Editing a minibinder against a bacterial isochorismatase-like protein

The target is a bacterial isochorismatase-like domain-containing protein.

Target sequence: MSRSFCPIQEESALIIVDYQDAILQTFTPAIREQLHKQTILTIRMAQQLRLPIIVFEQYPQGLGTTNEEVKTVLGDDYQPIAKKVFSGAGLITEQLEKLGRRQILIIGIETHICVMQTAVDLLDIGYSIFLLSDVVGSRYTHDWKAGCDLITRAGGWSITLQTVLYKYLNAAQGPDFKAMLPYLKG

Starting binder: SERAQRAAIYIWMMEVMVQYLKNKVEEMSDERIEVNLDLLREALEEFGEYMTEEQIEDAREVLEEF

The predicted pose of the binder on its target:
């Protein structure tokens, strides 16, 4: 396999980490609003392009489930995996092997904790990680920067939602391309 | 160690839950409020040695309101 700094649709799965209002309320409104917009767009892209979607929730008994609008957009794809550990990697290795998807788009919160530890653990067992840097967040910008840097140093790729969209559209079949046009126009 | 790893997770959850109870309690069910309070108590009892004085005081302050 060539150096895969751009993901391939048929080899990709999406992981959403701990996108819960109890955690999000610790963020500033500006960070929260931008992250929310990008999260919704990423889910719609994944659904249109038929990427498998994995959803983690940190202790939902206490912290609540995934944000309601995100749950609504996910629909039948909302099949959450609850955890009380930072890294979710150990909970999904068998599932990922069965899916046969070796390229992971990772989004969610917090970039420097659950996202980073999950990403690094998956890298350690041979998965390719594509961090959508504009679809992950931390309460503080310096923690977001540190998380992105750590994932990159561990061998992951720091890209953006547009990076992925345009890569997939270059490879997409006609109906998928037409369906994604509204998201490209804004 | 396992104990230190559990402490880190519980302290992180406690800090989120302190803010959740302060800022969003009116949106929480009675059940969820009790789960959060129980975790705060458990974290203080089990992992207080890993906490700063400020962390301990913030959690206790919230507990006193319930």
């Amino acid at each position: 396999m060539s150096r895969s700094f751009c993901p391939i649709q048929e080899e990709s799965a999406l992981i959403i980490v701990d996108y819960q209002d109890a955690i999000l309320q610790t963020f500033t409104p500006a960070i929260r609003e931008q992250l929310h917009k990008q999260t919704i767009l990423t889910i719609r892209m994944a659904q249109q392009l038929r990427l498998p979607i994995i959803v983690f929730e940190q202790y939902p008994q206490g912290l609540g489930t995934t944000n309601e609008e995100v749950k609504t957009v996910l629909g039948d794809d909302y099949q959450p995996i609850a955890k009380k550990v930072f890294s979710g990697a150990g909970l999904i290795t068998e599932q990922l092997e069965k899916l046969g998807r070796r390229q992971i788009l990772i989004i969610g919160i917090e970039t420097h904790i659950c996202v980073m530890q999950t990403a690094v653990d998956l890298l350690d067992i041979g998965y390719s990680i594509f961090l959508l840097s504009d679809v992950v967040g931390s309460r503080y910008t310096h923690d977001w920067k540190a998380g992105c840097d750590l994932i990159t140093r561990a061998g992951g790729w720091s890209i953006t939602l547009q990076t992925v969209l345009y890569k997939y559209l270059n490879a997409a079949q006609g109906p998928d391309f037409k369906a994604m046009l509204p998201y490209l126009k804004g | 160690s396992e104990r230190a790893q559990r402490a880190a997770i519980y302290i992180w959850m406690m800090e989120v839950m302190v803010q959740y109870l302060k800022n969003k309690v009116e949106e929480m069910s009675d059940e969820r409020i009790e789960v959060n309070l129980d975790l705060l108590r458990e974290a203080l009892e089990e992992f207080g040695e890993y906490m700063t004085e400020e962390q301990i005081e913030d959690a206790r302050e919230v507990l006193e309101e319930f």

All structures and binding effects here are predicted by computation, not measured in a laboratory.

Problem. The starting binder is the first reference for comparison. Its Val16, in the first helix, rests against the target's Ile23. Is the Val16Ile variant predicted to be a stronger binder?

Solution. Yes, stronger, and it becomes the reference. Ile16 keeps the contact with the target's Ile23 and also reaches Ala22. Its extra carbon probably covers more of this nonpolar patch.

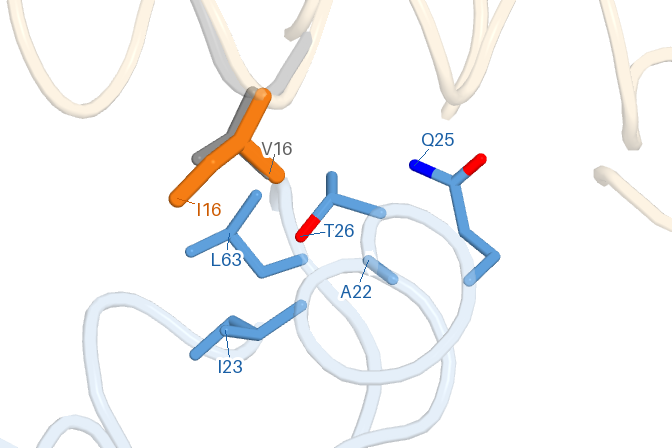
Val16Ile near the target's Ala22 and Ile23, with the old side chain gray, the new one orange and target residues blue. Here and below, any dashes link polar atoms that lie close in one sampled model; the discussion ignores those that don't recur across predictions.

Problem. The binder's Arg3 makes no lasting target contact, while Ile16 meets the target's Ala22 and Ile23. Would swapping the reference for the Arg3Gly, Ile16Leu variant improve our hit?

Solution. No, a large predicted setback. Leu16 trades the target's Ala22 for Leu63 and a backbone hydrogen bond to Gln25, while the binder's Trp12 loses its hydrogen bond to the target's Glu110. Leucine's different branching may shift the helix, or glycine may destabilize it.

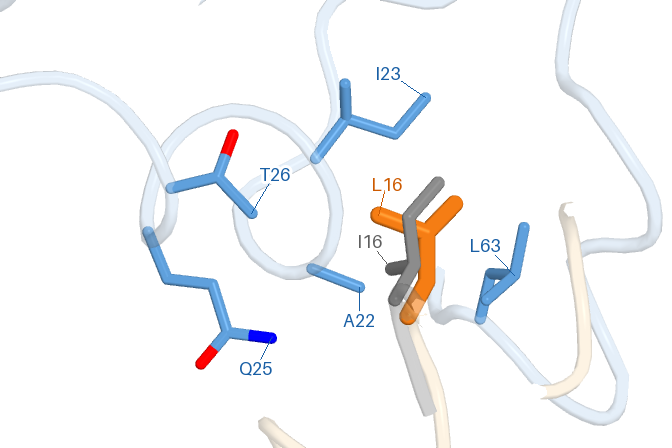
Ile16Leu beside the target's Ala22, Ile23, Gln25 and Leu63.

Problem. The binder's Tyr20 lies against the target's Ala22 and Leu63, and Asn36, in the second helix, hydrogen-bonds to the target's Gly62 backbone. Does Tyr20His with Asn36Tyr improve binding, or is it a liability?

Solution. It's a large predicted liability. His20 touches the target's Gln25 instead, and Tyr36 only grazes the surface. The binder's Lys24 also sits near the target's like-charged Arg32. Histidine may be too polar for the patch, or tyrosine a poor substitute for asparagine's hydrogen bond.

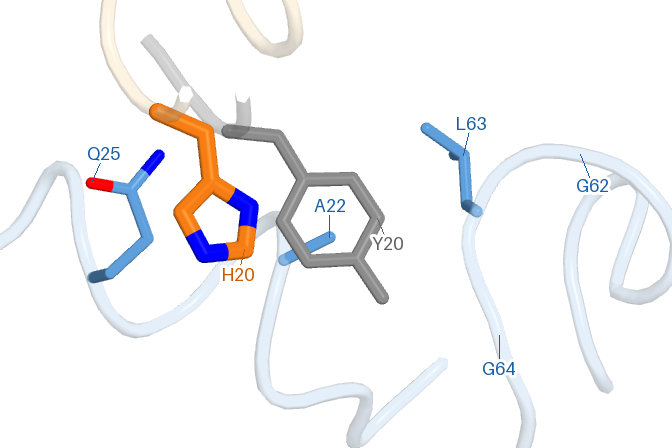
Tyr20His with the target's Ala22, Gln25 and Leu63.

Problem. In the first helix, the binder's Ile9 covers the target's Lys84, Val85 and Phe86 loop, and Tyr10 leans on and hydrogen-bonds to Lys84. Is the Ile9Leu, Tyr10Arg variant a stronger binder?

Solution. No, it's predicted to be much weaker. Leu9 keeps the same partners, but Arg10 has no stable contact. A positive side chain beside the target's lysine is the likelier culprit, though the edits are not separated.

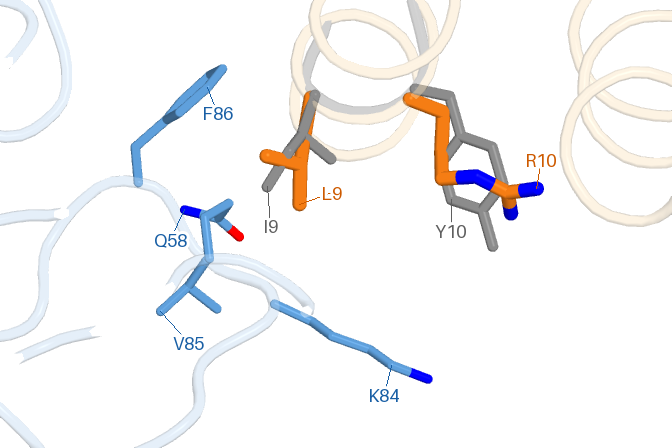
Ile9Leu and Tyr10Arg by the target's Lys84, Val85 and Phe86.

Problem. The binder's Ile9 sits on that same loop, and Tyr20 on the target's Ala22 and Leu63. Would swapping the reference for the Ile9Val, Tyr20Phe variant improve our hit?

Solution. No, it's predicted to be a lateral change, and the reference stays. Val9 keeps the target's Val85 and Phe86 but not Lys84, while Phe20 keeps Ala22 and exchanges Leu63 for Gln25. These conservative edits seem tolerated, unless their effects cancel.

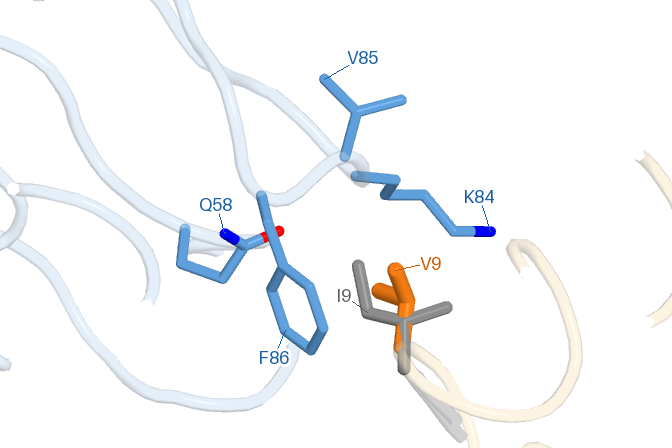
Ile9Val against the target's Lys84, Val85 and Phe86.

Problem. The binder's Met17, in the first helix, spans the target's Tyr59, Gly62 and Leu63, while Gln19 just brushes Gln25 and Thr26. Does Met17Val with Gln19Val improve binding, or is it a liability?

Solution. It's a liability in the prediction. Val19 settles against the target's Gln25, but Val17 is left with a faint contact to Leu63. Valine probably lacks the length that lets methionine lie across this loop.

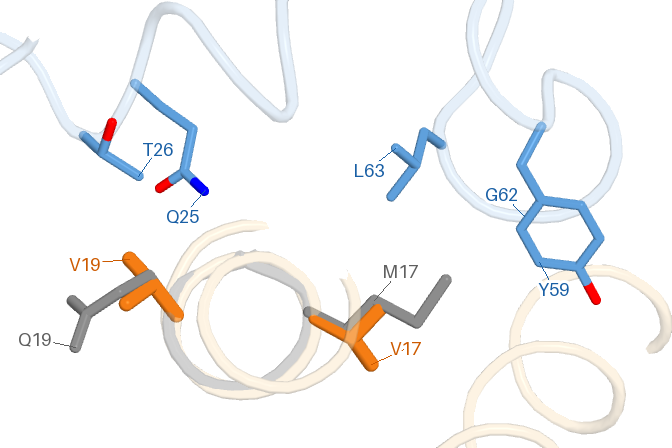
Met17Val and Gln19Val with the target's Gln25, Tyr59, Gly62 and Leu63.

Problem. The binder's Ala8 skims the target's Phe86, and Met17 lies across Tyr59, Gly62 and Leu63. Is the Ala8Phe, Met17Gly variant a stronger binder?

Solution. No, its computed binding is far weaker. Phe8 still only skims the target's Phe86, and Gly17 hardly reaches Leu63. Removing methionine probably leaves a gap and loosens the helix, although the added ring could also contribute.

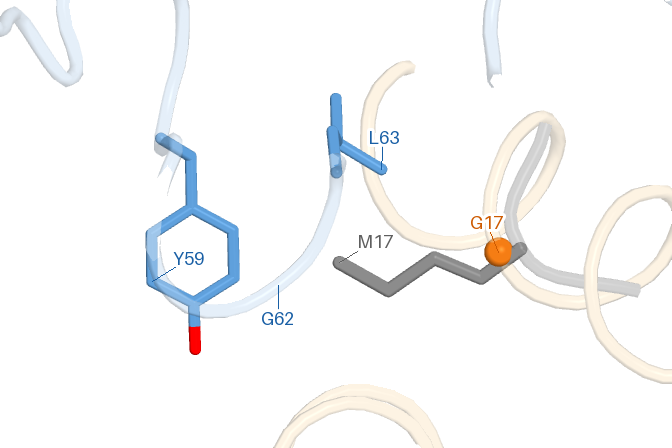
Met17Gly opposite the target's Tyr59, Gly62 and Leu63.

Problem. The binder's Asn23 hydrogen-bonds to the target's Gln25, and Val35, in the second helix, rests on the target's Tyr59. Would swapping the reference for the Asn23Arg, Val35Asp variant improve our hit?

Solution. No, the prediction is a major setback. Arg23 bonds to the target's Gln25 at both side chain and backbone. Asp35 touches the target's Gln61 and makes a backbone hydrogen bond with Tyr59, but no longer packs against it. The new bonds may not repay the cost of putting a charge where a nonpolar group sat.

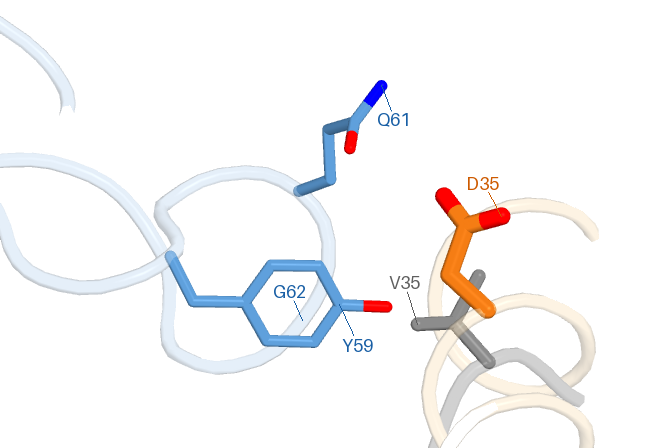
Val35Asp near the target's Tyr59 and Gln61.

Problem. The binder's Gln19 lightly touches the target's Gln25 and Thr26, and the binder's Arg32, in the second helix, lies against the target's Gly62. Does Gln19Ser with Arg32Asn improve binding, or is it a liability?

Solution. It's a serious predicted liability. Ser19 hydrogen-bonds to the target's Gln25 and Asn32 to the Gln61 backbone, but the binder's Tyr10 and Tyr20 lose their packing on the target's Lys84 and Leu63. The shorter side chains may find their partners at the expense of the wider fit.

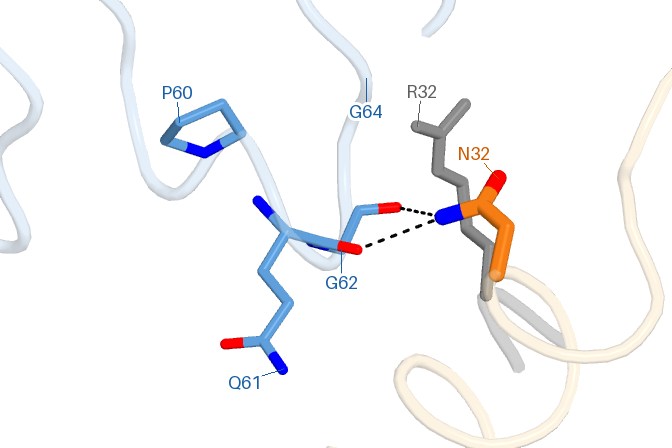
Arg32Asn beside the target's Gln61 and Gly62.

Problem. Again the binder's Gln19 is at the fringe of the target's Gln25 and Thr26, and its Arg32 is on Gly62. Is the Gln19Phe, Arg32Glu variant a stronger binder?

Solution. No, it's predicted to be far weaker. The binder cannot be placed reliably on the target, so no contacts reveal whether the bulky ring or the reversed charge is responsible.

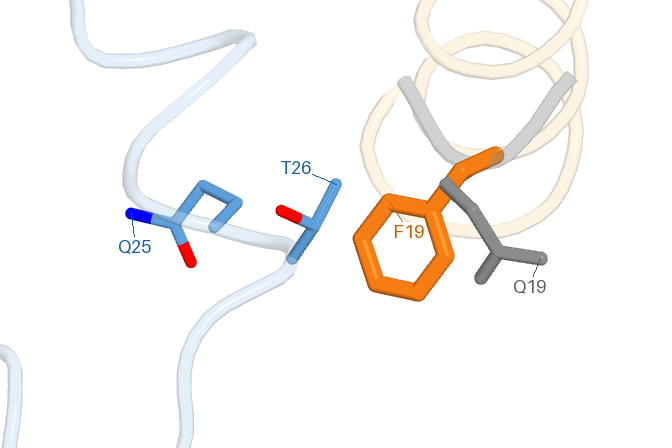
Gln19Phe with the target's Gln25 and Thr26.

Problem. The binder's Arg32 and Val35 meet the target's Gly62 and Tyr59, respectively. Would swapping the reference for the Arg32Gln, Val35Ile variant improve our hit?

Solution. No, a large setback is predicted. Gln32 hydrogen-bonds to the target's Gly62 backbone, and Ile35 touches Tyr59 and Gln61. However, the binder's Tyr10 and Met13 stop packing against the target's Lys84, and its Tyr20 leaves Leu63. Extra bulk at position 35 might displace the first helix, but the local contacts do not explain the loss.

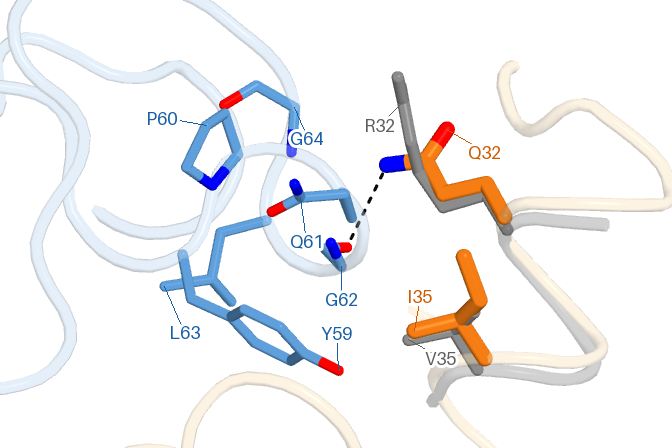
Arg32Gln and Val35Ile along the target's Tyr59, Gln61 and Gly62.

Problem. The binder's Trp12, in the first helix, nestles among the target's Ile23, Gln58, Phe86 and Ile113 and hydrogen-bonds to Glu110. The binder's Arg32 touches Gly62. Does Trp12Phe with Arg32Thr improve binding, or is it a liability?

Solution. It's a severe predicted liability, and no trustworthy arrangement of the complex emerges. Phenylalanine cannot donate a hydrogen bond to the target's Glu110, which is a plausible cause, but threonine's part is unknown.

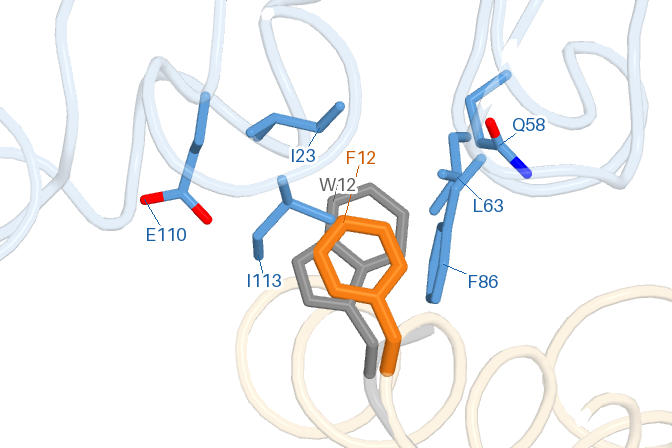
Trp12Phe among the target's Ile23, Phe86, Glu110 and Ile113.

Problem. The binder's Tyr20 covers the target's Ala22 and Leu63, and its Arg32 rests on Gly62. Is the Tyr20Met, Arg32Gln variant a stronger binder?

Solution. Yes, it's predicted to be stronger, and both edits enter the reference. Met20 keeps the target's Ala22 and Leu63, and Gln32 hydrogen-bonds to the Gly62 backbone, while the binder's Asn36 switches from bonding with Gly62 to packing against it. Flexible methionine may fit the patch more easily than a ring. Neither edit is tested alone, but Gln32 is evidently acceptable here, which casts suspicion on Val35Ile in the earlier pairing.

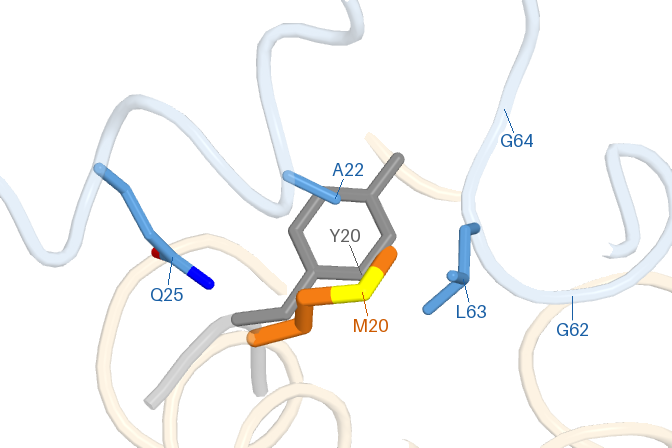
Tyr20Met by the target's Ala22 and Leu63.

Problem. The binder's Tyr10 packs against and hydrogen-bonds to the target's Lys84. Would swapping the reference for the Tyr10Phe variant improve our hit?

Solution. No, a predicted setback. Phe10 makes no steady contact, and the binder's Ile9 also loses the target's Lys84. Since only a hydroxyl is removed, its hydrogen bond probably holds the ring in place.

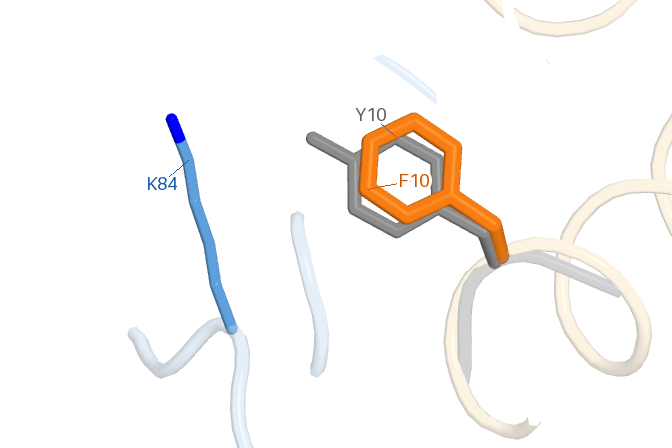
Tyr10Phe next to the target's Lys84.

Problem. With the binder's Tyr10 still bonded to and resting on the target's Lys84, does Tyr10Asp improve binding, or is it a liability?

Solution. It's a predicted liability. Asp10 forms no lasting contact despite its complementary charge, and the binder's Ile9 loses the target's Lys84 and Val85. Aspartate is probably too short to reach the lysine as tyrosine does.

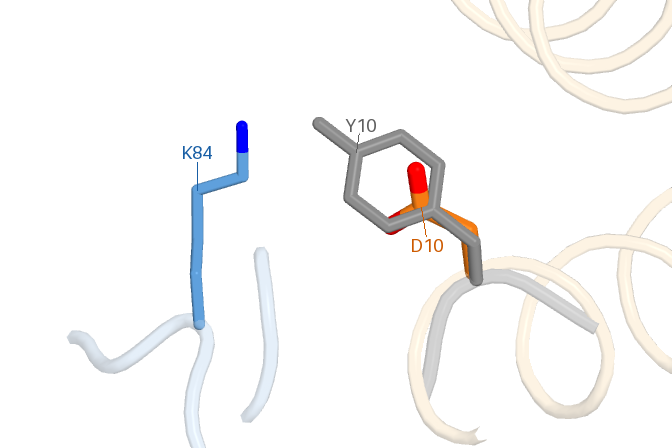
Tyr10Asp next to the target's Lys84.

Problem. The binder's Ile9 lies on the target's Lys84, Val85 and Phe86. Its Trp12 now touches the target's Ile23, Gln58 and Phe86 and hydrogen-bonds to Glu110. Is the Ile9Glu, Trp12Tyr variant a stronger binder?

Solution. Yes, it's predicted to be stronger, and both edits are kept. Glu9 rests on the target's Val85 and Phe86 and adds a hydrogen bond to the Phe86 backbone. Tyr12 meets the target's Phe86 and Ile113 and preserves the bond to Glu110. Both seem to combine packing with a well-placed polar tip, though the credit cannot be divided.

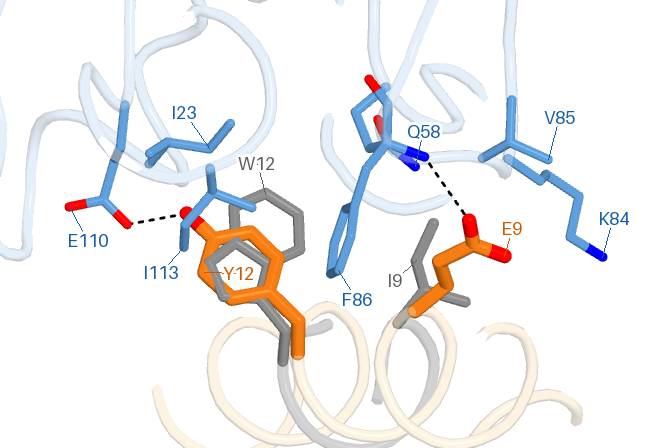
Ile9Glu and Trp12Tyr with the target's Val85, Phe86, Glu110 and Ile113.

This variant is the best overall and is predicted to bind far better than the start, with a confidently modelled interface. It carries Ile9Glu, Trp12Tyr, Val16Ile, Tyr20Met and Arg32Gln.

Final binder: SERAQRAAEYIYMMEIMVQMLKNKVEEMSDEQIEVNLDLLREALEEFGEYMTEEQIEDAREVLEEF

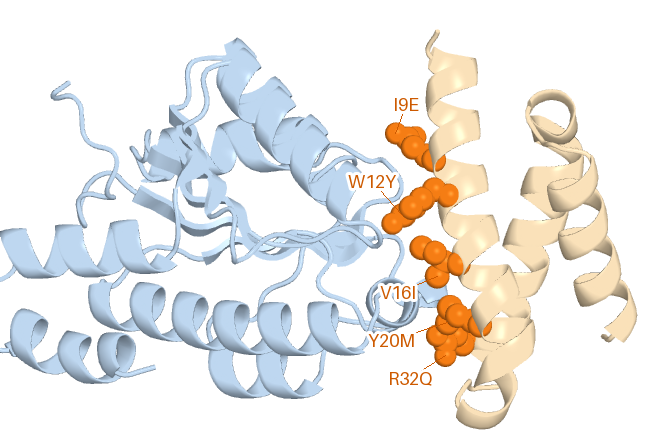
The whole final complex, with the target pale blue, the binder pale orange and side chains that differ from the start as orange spheres.

The predictions favor a first helix with polar-tipped side chains at one end and nonpolar ones further along. Binder position 9 accommodates glutamate against the target's Val85 and Phe86, position 10 prefers tyrosine for Lys84, and position 12 suits an aromatic ring that can donate a hydrogen bond to Glu110. The binder's Met13 and Met17 cover the target's Tyr59, while Ile16 and Met20 cover Ala22 and Leu63. In the second helix, the favored design puts Gln32 at the target's Gly62 backbone and Val35 and Leu39 on Tyr59.

The predictions argue against replacing the binder's Tyr10 with phenylalanine or a charged residue. From paired edits, they also caution against shortening Met17, losing the hydrogen-bond donor at position 12, using leucine at 16 or histidine at 20, and adding charge or bulk at 35. New hydrogen bonds appear worthwhile only when the surrounding packing largely survives.